The binder, a nanobody, covers a patch of a peptidase from Gammaproteobacteria where two helices lie beside a stretch of beta strand. This surface mixes hydrophobic side chains with charged groups and exposed backbone.

Target sequence: MFKGWRYVYFTALWLAVAGQAAAHDLSHDEALKLHKKGKILSSQTFIDHALERHPKARLLELELEKKHHRYIYEVELLTVHGQVRELKFDASSGELLEDEEDD

Starting nanobody: QVQLVESGGGLVQAGGSLRLSCAASGFTDGYRLTHWYRQAPGKEREWVAAITSGSGITHYADSVKGRFTISRDNAKNTVYLQMNSLKPEDTAVYYCNVQKLIHFGHIEDYWGQGTQVTVSS

Predicted structure:
Amino acid sequence: MFKGWRYVYFTALWLAVAGQAAAHDLSHDEALKLHKKGKILSSQTFIDHALERHPKARLLELELEKKHHRYIYEVELLTVHGQVRELKFDASSGELLEDEEDD
Amino acid sequence: QVQLVESGGGLVQAGGSLRLSCAASGFTDGYRLTHWYRQAPGKEREWVAAITSGSGITHYADSVKGRFTISRDNAKNTVYLQMNSLKPEDTAVYYCNVQKLIHFGHIEDYWGQGTQVTVSS
Repeated sequence: MFKGWRYVYFTALWLAVAGQAAAHDLSHDEALKLHKKGKILSSQTFIDHALERHPKARLLELELEKKHHRYIYEVELLTVHGQVRELKFDASSGELLEDEEDD
Repeated sequence: QVQLVESGGGLVQAGGSLRLSCAASGFTDGYRLTHWYRQAPGKEREWVAAITSGSGITHYADSVKGRFTISRDNAKNTVYLQMNSLKPEDTAVYYCNVQKLIHFGHIEDYWGQGTQVTVSS
């Protein structure tokens, strides 16, 4: 029985190296620089806002993306009921853009 | 090396008070989310309260609202759980948990050894 390697890691990702055509993740250091320049709000702001909406949740992941001159913070949370919530915020304005179950 | 040590547990009569401490060592800076959990024998672990390191926003389980207060002292790198109006059903081992954001995509998860709280009727 062939298990099917659902973990498709790479070879096709060579095309994704042109990630400037759409969106790309920023490093923690890049985020700190943008915050220091006043371009985005602090990551703490977005984690706090996410937990206000889902107070019992555990933090799973935090990422910063750049899309078309916008910065998007993505916060993933694990609720006490085992649901994964994915929240997206405009990192400059603080506006909540999405709060969805991530299945 | 990061370590969490809970303290402040003990035996108390119903209606009494205790203050639990969760002291962290080896942490320097960065965002932290601290939870208190509790577990009675033969029961599943129950979430009790949380506090963020950012704005210091607090959250509580319905079963403890109005009786328990979570707080922090950043200078001592310690989170407290003030427990008032204790009831026998509050009897459990209390654990602190700290989630620390190291960098994007990397969150570290630390647990203390627990401190016993026993509330006699």

All structures and binding effects here are model predictions, and experiments might disagree. Numbering runs sequentially along each chain rather than by an antibody scheme. Replacements are always in the binder, and the residues they touch belong to the target. Each variant is built on and compared with the current lead, initially the starting nanobody.

Variant 1 is Y31M+T52Y+G54S. The binder's Tyr31 and Thr52 hydrogen-bond to Asp48, Tyr31 also rests against Gln44 and Ile47, and Gly54 grazes the same helix. The variant underperforms badly in silico. The model cannot place it reliably, possibly because two bonds to Asp48 are disturbed at once.

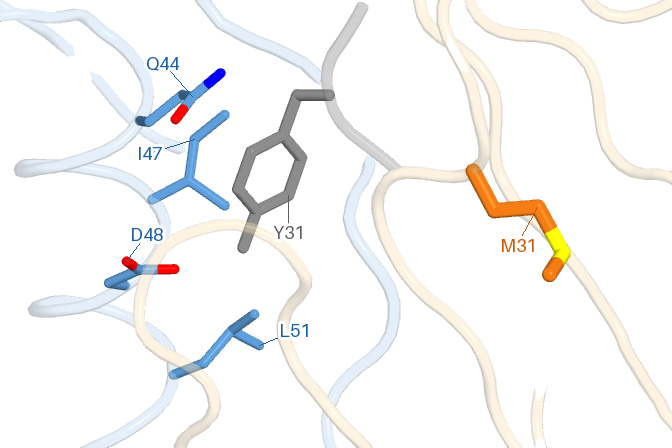
Y31M is overlaid on the earlier pose, with the old side chain gray, the new one orange and target residues Gln44, Ile47, Asp48 and Leu51 blue. Dashes in these pictures mark polar contacts in a single prediction; the description keeps to bonds found in a majority of the models.

Variant 2, H103G+G105V, changes the CDR3 loop, where His103 leans on His28 and Gly105 skims Glu61 and Leu62. It is a far better predicted binder and becomes the current lead. Val105 meets Leu62 and Glu63, Gly103 hardly reaches His28, and the binder's Phe104 shifts toward the target's His35 and Ile40. Added flexibility and hydrophobic surface may together reseat the loop.

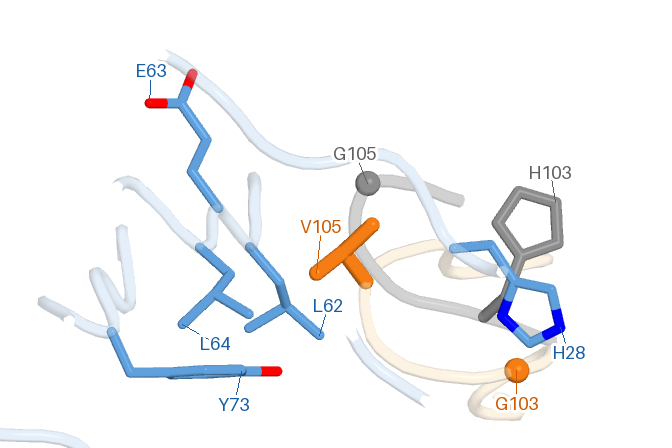
G105V and H103G appear near target His28, Leu62 and Glu63, with the old binder laid onto the new pose.

Variant 3 is R32Q+I57L+F104Y. Arg32 has no lasting contact, Ile57 touches Glu52, and Phe104 occupies a pocket lined by the target's Ala31, His35, Ile40, Ser42, Ser43 and Tyr73. It outperforms the current lead in silico and takes its place. Tyr104 adds hydrogen bonds to the target's His35 and Leu41 backbone, while Leu57 reaches Asp48. A hydroxyl that satisfies the pocket's polar groups is a plausible reason, though it is not tested alone.

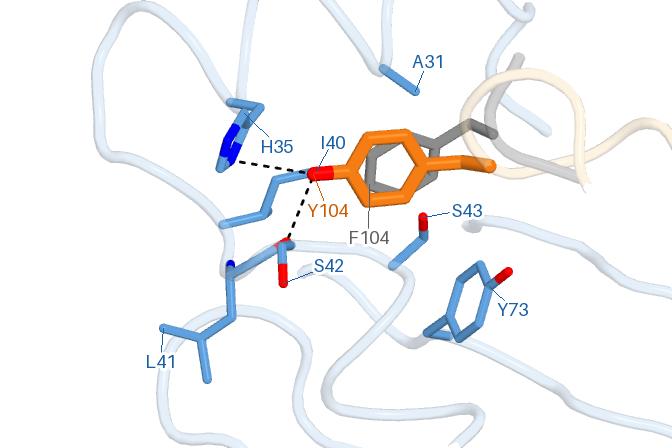
F104Y is shown among target His35, Ile40, Leu41 and Tyr73, with the old binder laid onto the new pose.

In variant 4, A50W+Q99A, the original Ala50 only brushes Pro55, whereas Gln99 lies against Arg58 and bonds to the Leu59 backbone. The pair is expected to reduce affinity sharply. Trp50 gains contacts with Leu51 and Pro55, but Ala99 lets go of the strand, a loss those gains may not cover.

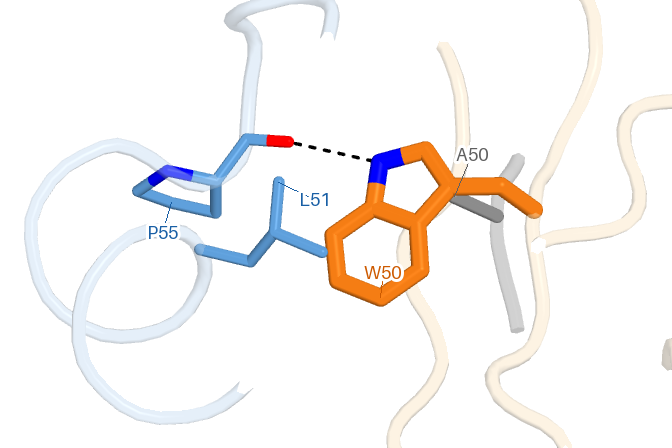
A50W is shown beside target Leu51 and Pro55.

Variant 5 is G103W+Y104W+D109Y. Gly103 bonds through its backbone to Ser43, Tyr104 fills the pocket, and Asp109 forms a salt bridge with Arg58. By the model, the result is far less likely to bind. The Ser43 bond, the hydroxyl's bonds and the salt bridge all disappear. New bonds from Tyr109 to the strand backbone apparently do not compensate.

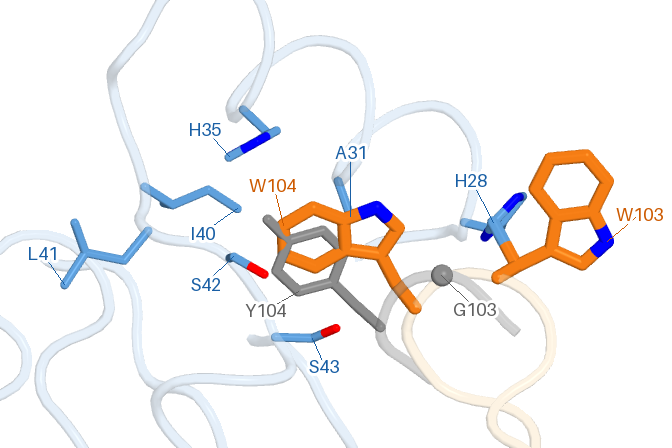
Y104W and G103W are drawn with target His28, His35, Leu41 and Ser43.

Variant 6, L57H+N97K, replaces a leucine resting on Asp48 and Glu52 and an asparagine at the edge of Arg58. It is a much poorer predicted binder. No reliable pose emerges, so repulsion between Lys97 and the target's Arg58 is only a guess.

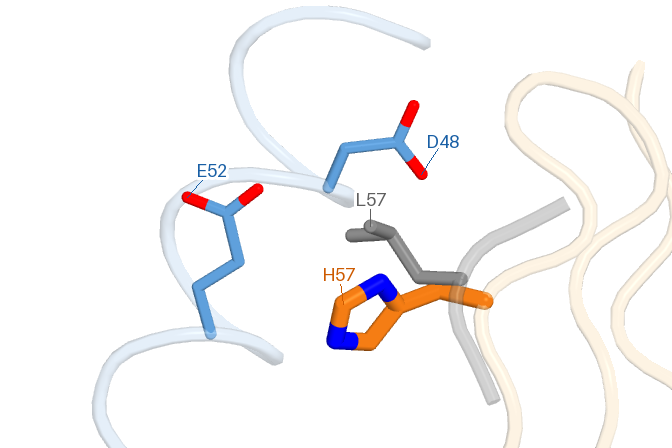
L57H is shown near target Asp48 and Glu52.

Variant 7 is L33W+H35N+I107M. Leu33 touches Leu51, the binder's His35 bonds to the Ala57 backbone, and Ile107 lies along Leu59, Glu61 and Leu62. In silico, it underperforms by a wide margin. Trp33 finds no new partner, Asn35 loses the bond and Met107 leaves Glu61, suggesting a looser hold on the strand.

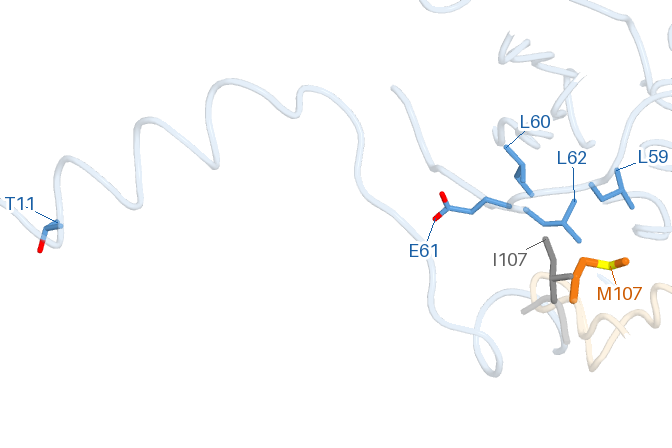
I107M lies alongside target residues Leu59 to Leu62.

Variant 8, Y31N+N97L+Y104N, alters the tyrosine on Asp48, the asparagine near Arg58 and the tyrosine in the pocket. A large drop in affinity is expected. Both new asparagines bond to Ser43 and Leu97 contacts Arg58, but most of the aromatic packing goes, as does the binder's Asp109 salt bridge. Small polar groups probably cannot replace the rings.

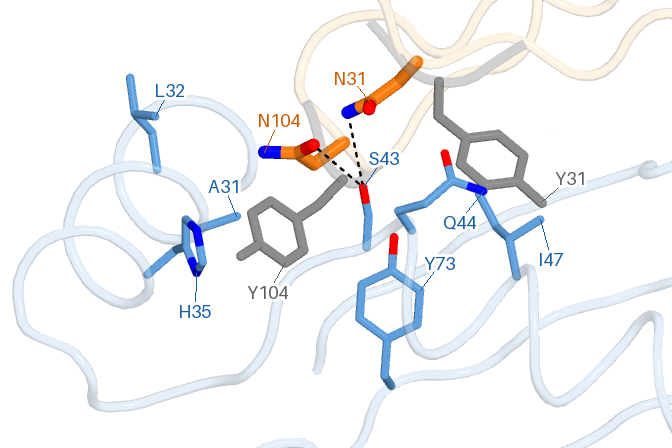
Y104N and Y31N appear with target His35, Ser43, Gln44, Ile47 and Tyr73.

Variant 9 is L101T+G103N+Y104P. Leu101 touches Ser43 and Leu62, Gly103 bonds to Ser43, and Tyr104 sits in its pocket. This is a far poorer predicted binder. Thr101 keeps only Leu62, Asn103 loses the bond, and Pro104 packs only against His28 and Ala31, which likely leaves much of the pocket empty.

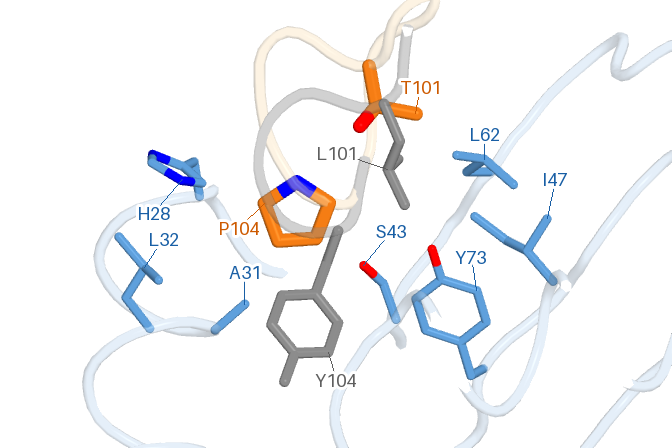
Y104P and L101T are shown with target His28, Ala31, Ser43 and Leu62.

Variant 10 is S55T+K100N+I107L. Ser55 hydrogen-bonds to Asp48, Lys100 has no regular partner, and Ile107 lies along the strand. It is expected to enhance affinity and becomes the current lead. Thr55 keeps the bond, Asn100 stays off the target, and Leu107 touches Leu59 and Leu62 but not Glu61. These contacts do not explain the gain.

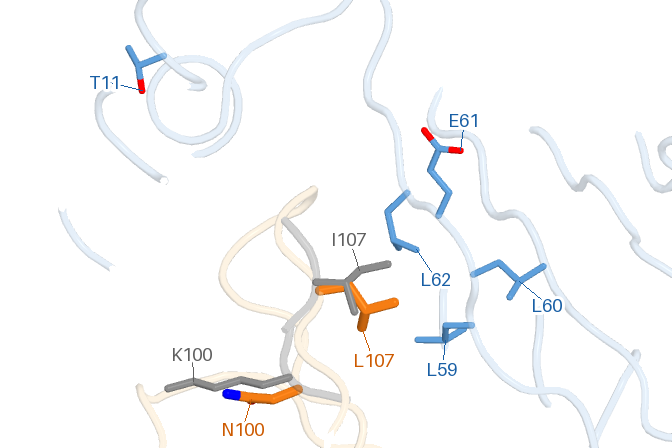
I107L and K100N are drawn with target residues Leu59 to Leu62.

Variant 11, Y31Q+L33F, changes the tyrosine that meets Gln44, Ile47 and Asp48, and the leucine on Leu51. The model finds it less likely to bind. Phe33 spreads over Ile47, Leu51 and Leu59, but Gln31 retains only Gln44. Losing the tyrosine's ring and its bond to Asp48 may outweigh the extra packing.

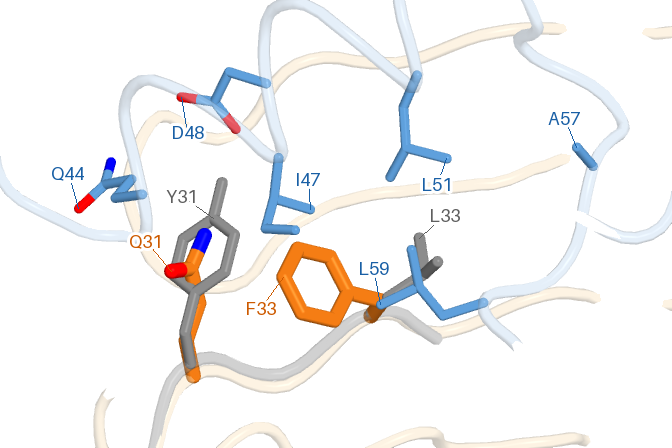
L33F and Y31Q appear beside target Gln44, Ile47, Asp48, Leu51 and Leu59.

Variant 12 is L57A+G103H+Y104F. Leu57 now only grazes Asp48 and Glu52, while Gly103 holds Ser43 and Tyr104 bonds inside the pocket. It strongly underperforms in silico. Ala57 loses contact, His103 keeps the backbone bond and touches His28, and Phe104 stays in the pocket without bonding to the target's His35 or Leu41. This again suggests a role for the hydroxyl, though the other replacements may contribute.

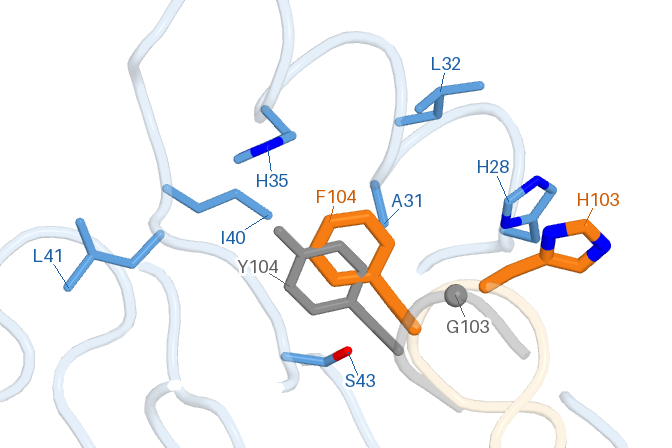
Y104F and G103H are shown with target His28, His35, Leu41 and Ser43.

Variant 13, L33F+G103Y+L107A, replaces the leucine on Leu51, the glycine bonded to Ser43 and the leucine on Leu59 and Leu62. Binding is much less likely, by the model. Its placement is too uncertain to read contacts from, but crowding at binder position 103 and lost packing at 107 are possible causes.

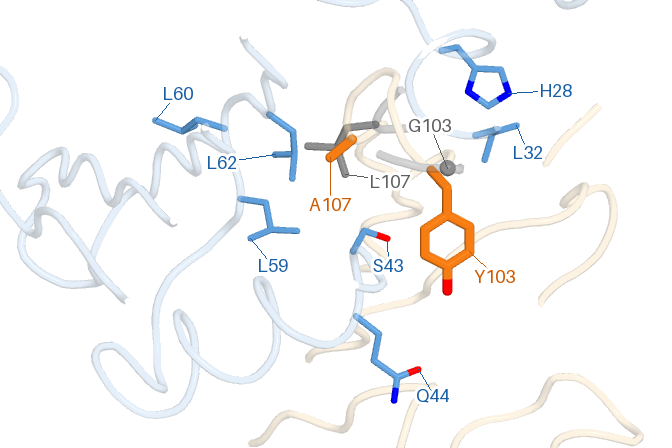
G103Y and L107A are overlaid on the earlier pose near target His28, Ser43, Leu59 and Leu62.

Variant 14 is Q99F+V105W+E108M. Gln99 bonds to the Leu59 backbone, Val105 touches His28 and Glu63, and Glu108 has no stable contact. The set is expected to reduce affinity greatly. Trp105 reaches broadly, including Leu26, Ala31 and Leu64, yet Phe99 cannot make the backbone bond. The binder's Leu101 also loses its packing and Gly103 its bond, so the large ring may be displacing the loop.

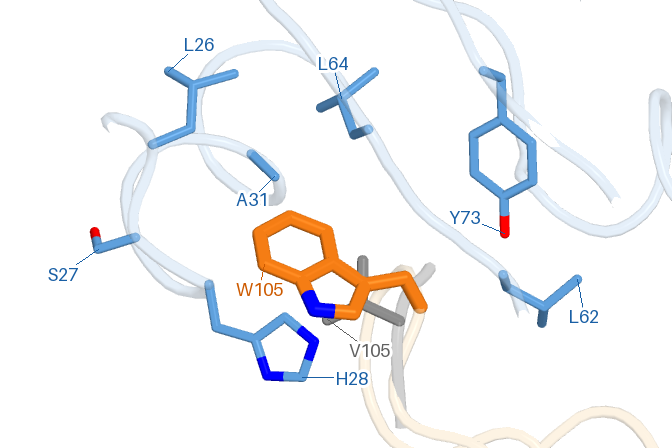
V105W is drawn among target Leu26, His28, Ala31, Leu62 and Leu64.

Variant 15, T55S+V105G+L107I, restores starting residues where Thr55 bonds to Asp48, Val105 meets His28 and Glu63, and Leu107 covers Leu59 and Leu62. It proves a far poorer predicted binder. Ser55 and Ile107 keep those contacts, but Gly105 merely skims Leu62, and the binder's Tyr104 stops packing against Leu41. The missing valine is the likeliest cause, although it is not isolated.

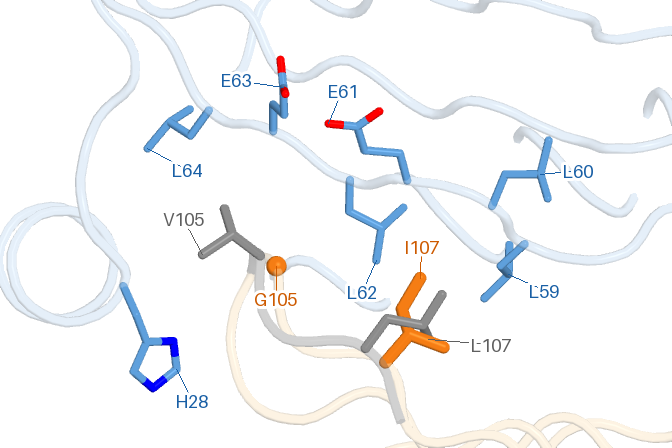
L107I and V105G appear with target His28, Leu59, Leu62 and Glu63.

Variant 16 is L57I+L101N+D109E. Leu57 lightly touches Asp48 and Glu52, Leu101 sits against Ile47 and Leu62, and Asp109 pairs with Arg58. It underperforms the current lead in silico. Ile57 contacts Asp48, Asn101 adds a bond to Ser43 and Glu109 keeps the salt bridge, but the binder's Asn97 loses its bond to Arg58. That loss, or a polar amide between hydrophobic neighbors, may be responsible.

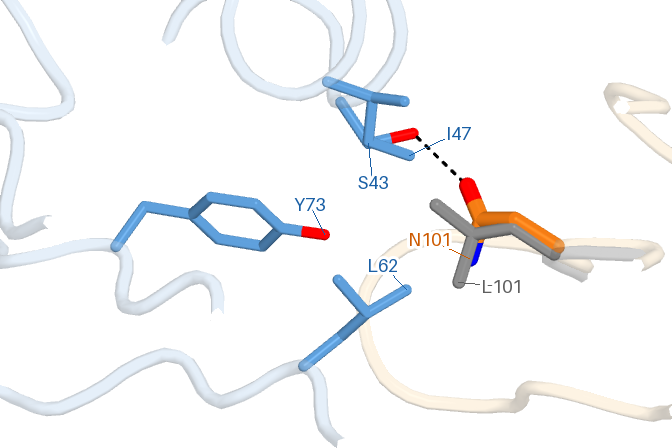
L101N is shown with target Ser43, Ile47, Leu62 and Tyr73.

The best design overall is variant 10, which carries R32Q+S55T+I57L+K100N+H103G+F104Y+G105V+I107L. It is a far better predicted binder than the starting nanobody, and its interface is modelled with confidence.

Final sequence: QVQLVESGGGLVQAGGSLRLSCAASGFTDGYQLTHWYRQAPGKEREWVAAITSGTGLTHYADSVKGRFTISRDNAKNTVYLQMNSLKPEDTAVYYCNVQNLIGYVHLEDYWGQGTQVTVSS

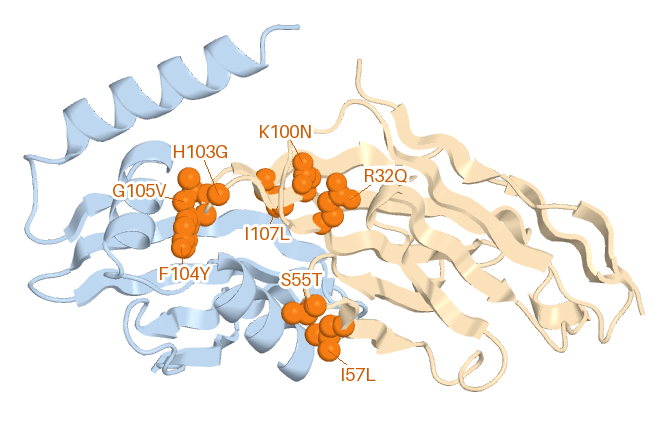
The whole final complex shows the target in pale blue, the binder in pale orange and the side chains that differ from the start as orange spheres.

Against this target, the predictions favor a CDR3 tip with glycine at 103, tyrosine at 104 and a compact hydrophobic side chain, valine, at 105. The tyrosine fills the pocket and bonds to the target's His35 and Leu41 backbone. Along the strand, they favor the binder's Gln99 bonding to the Leu59 backbone, leucines at 101 and 107 around Leu62, and Asn97 and Asp109 engaging Arg58. On the neighboring helix, the binder's Tyr31 and Thr55 offer hydroxyls to Asp48, while Leu33 covers Leu51.

Because the replacements come in groups, each of these preferences is an inference. Still, the predictions argue against bulk at binder position 103, a positive charge at 97, and giving up either interface tyrosine or Gln99. Large rings that add contacts do not help predicted binding here when the same variant loses established hydrogen bonds.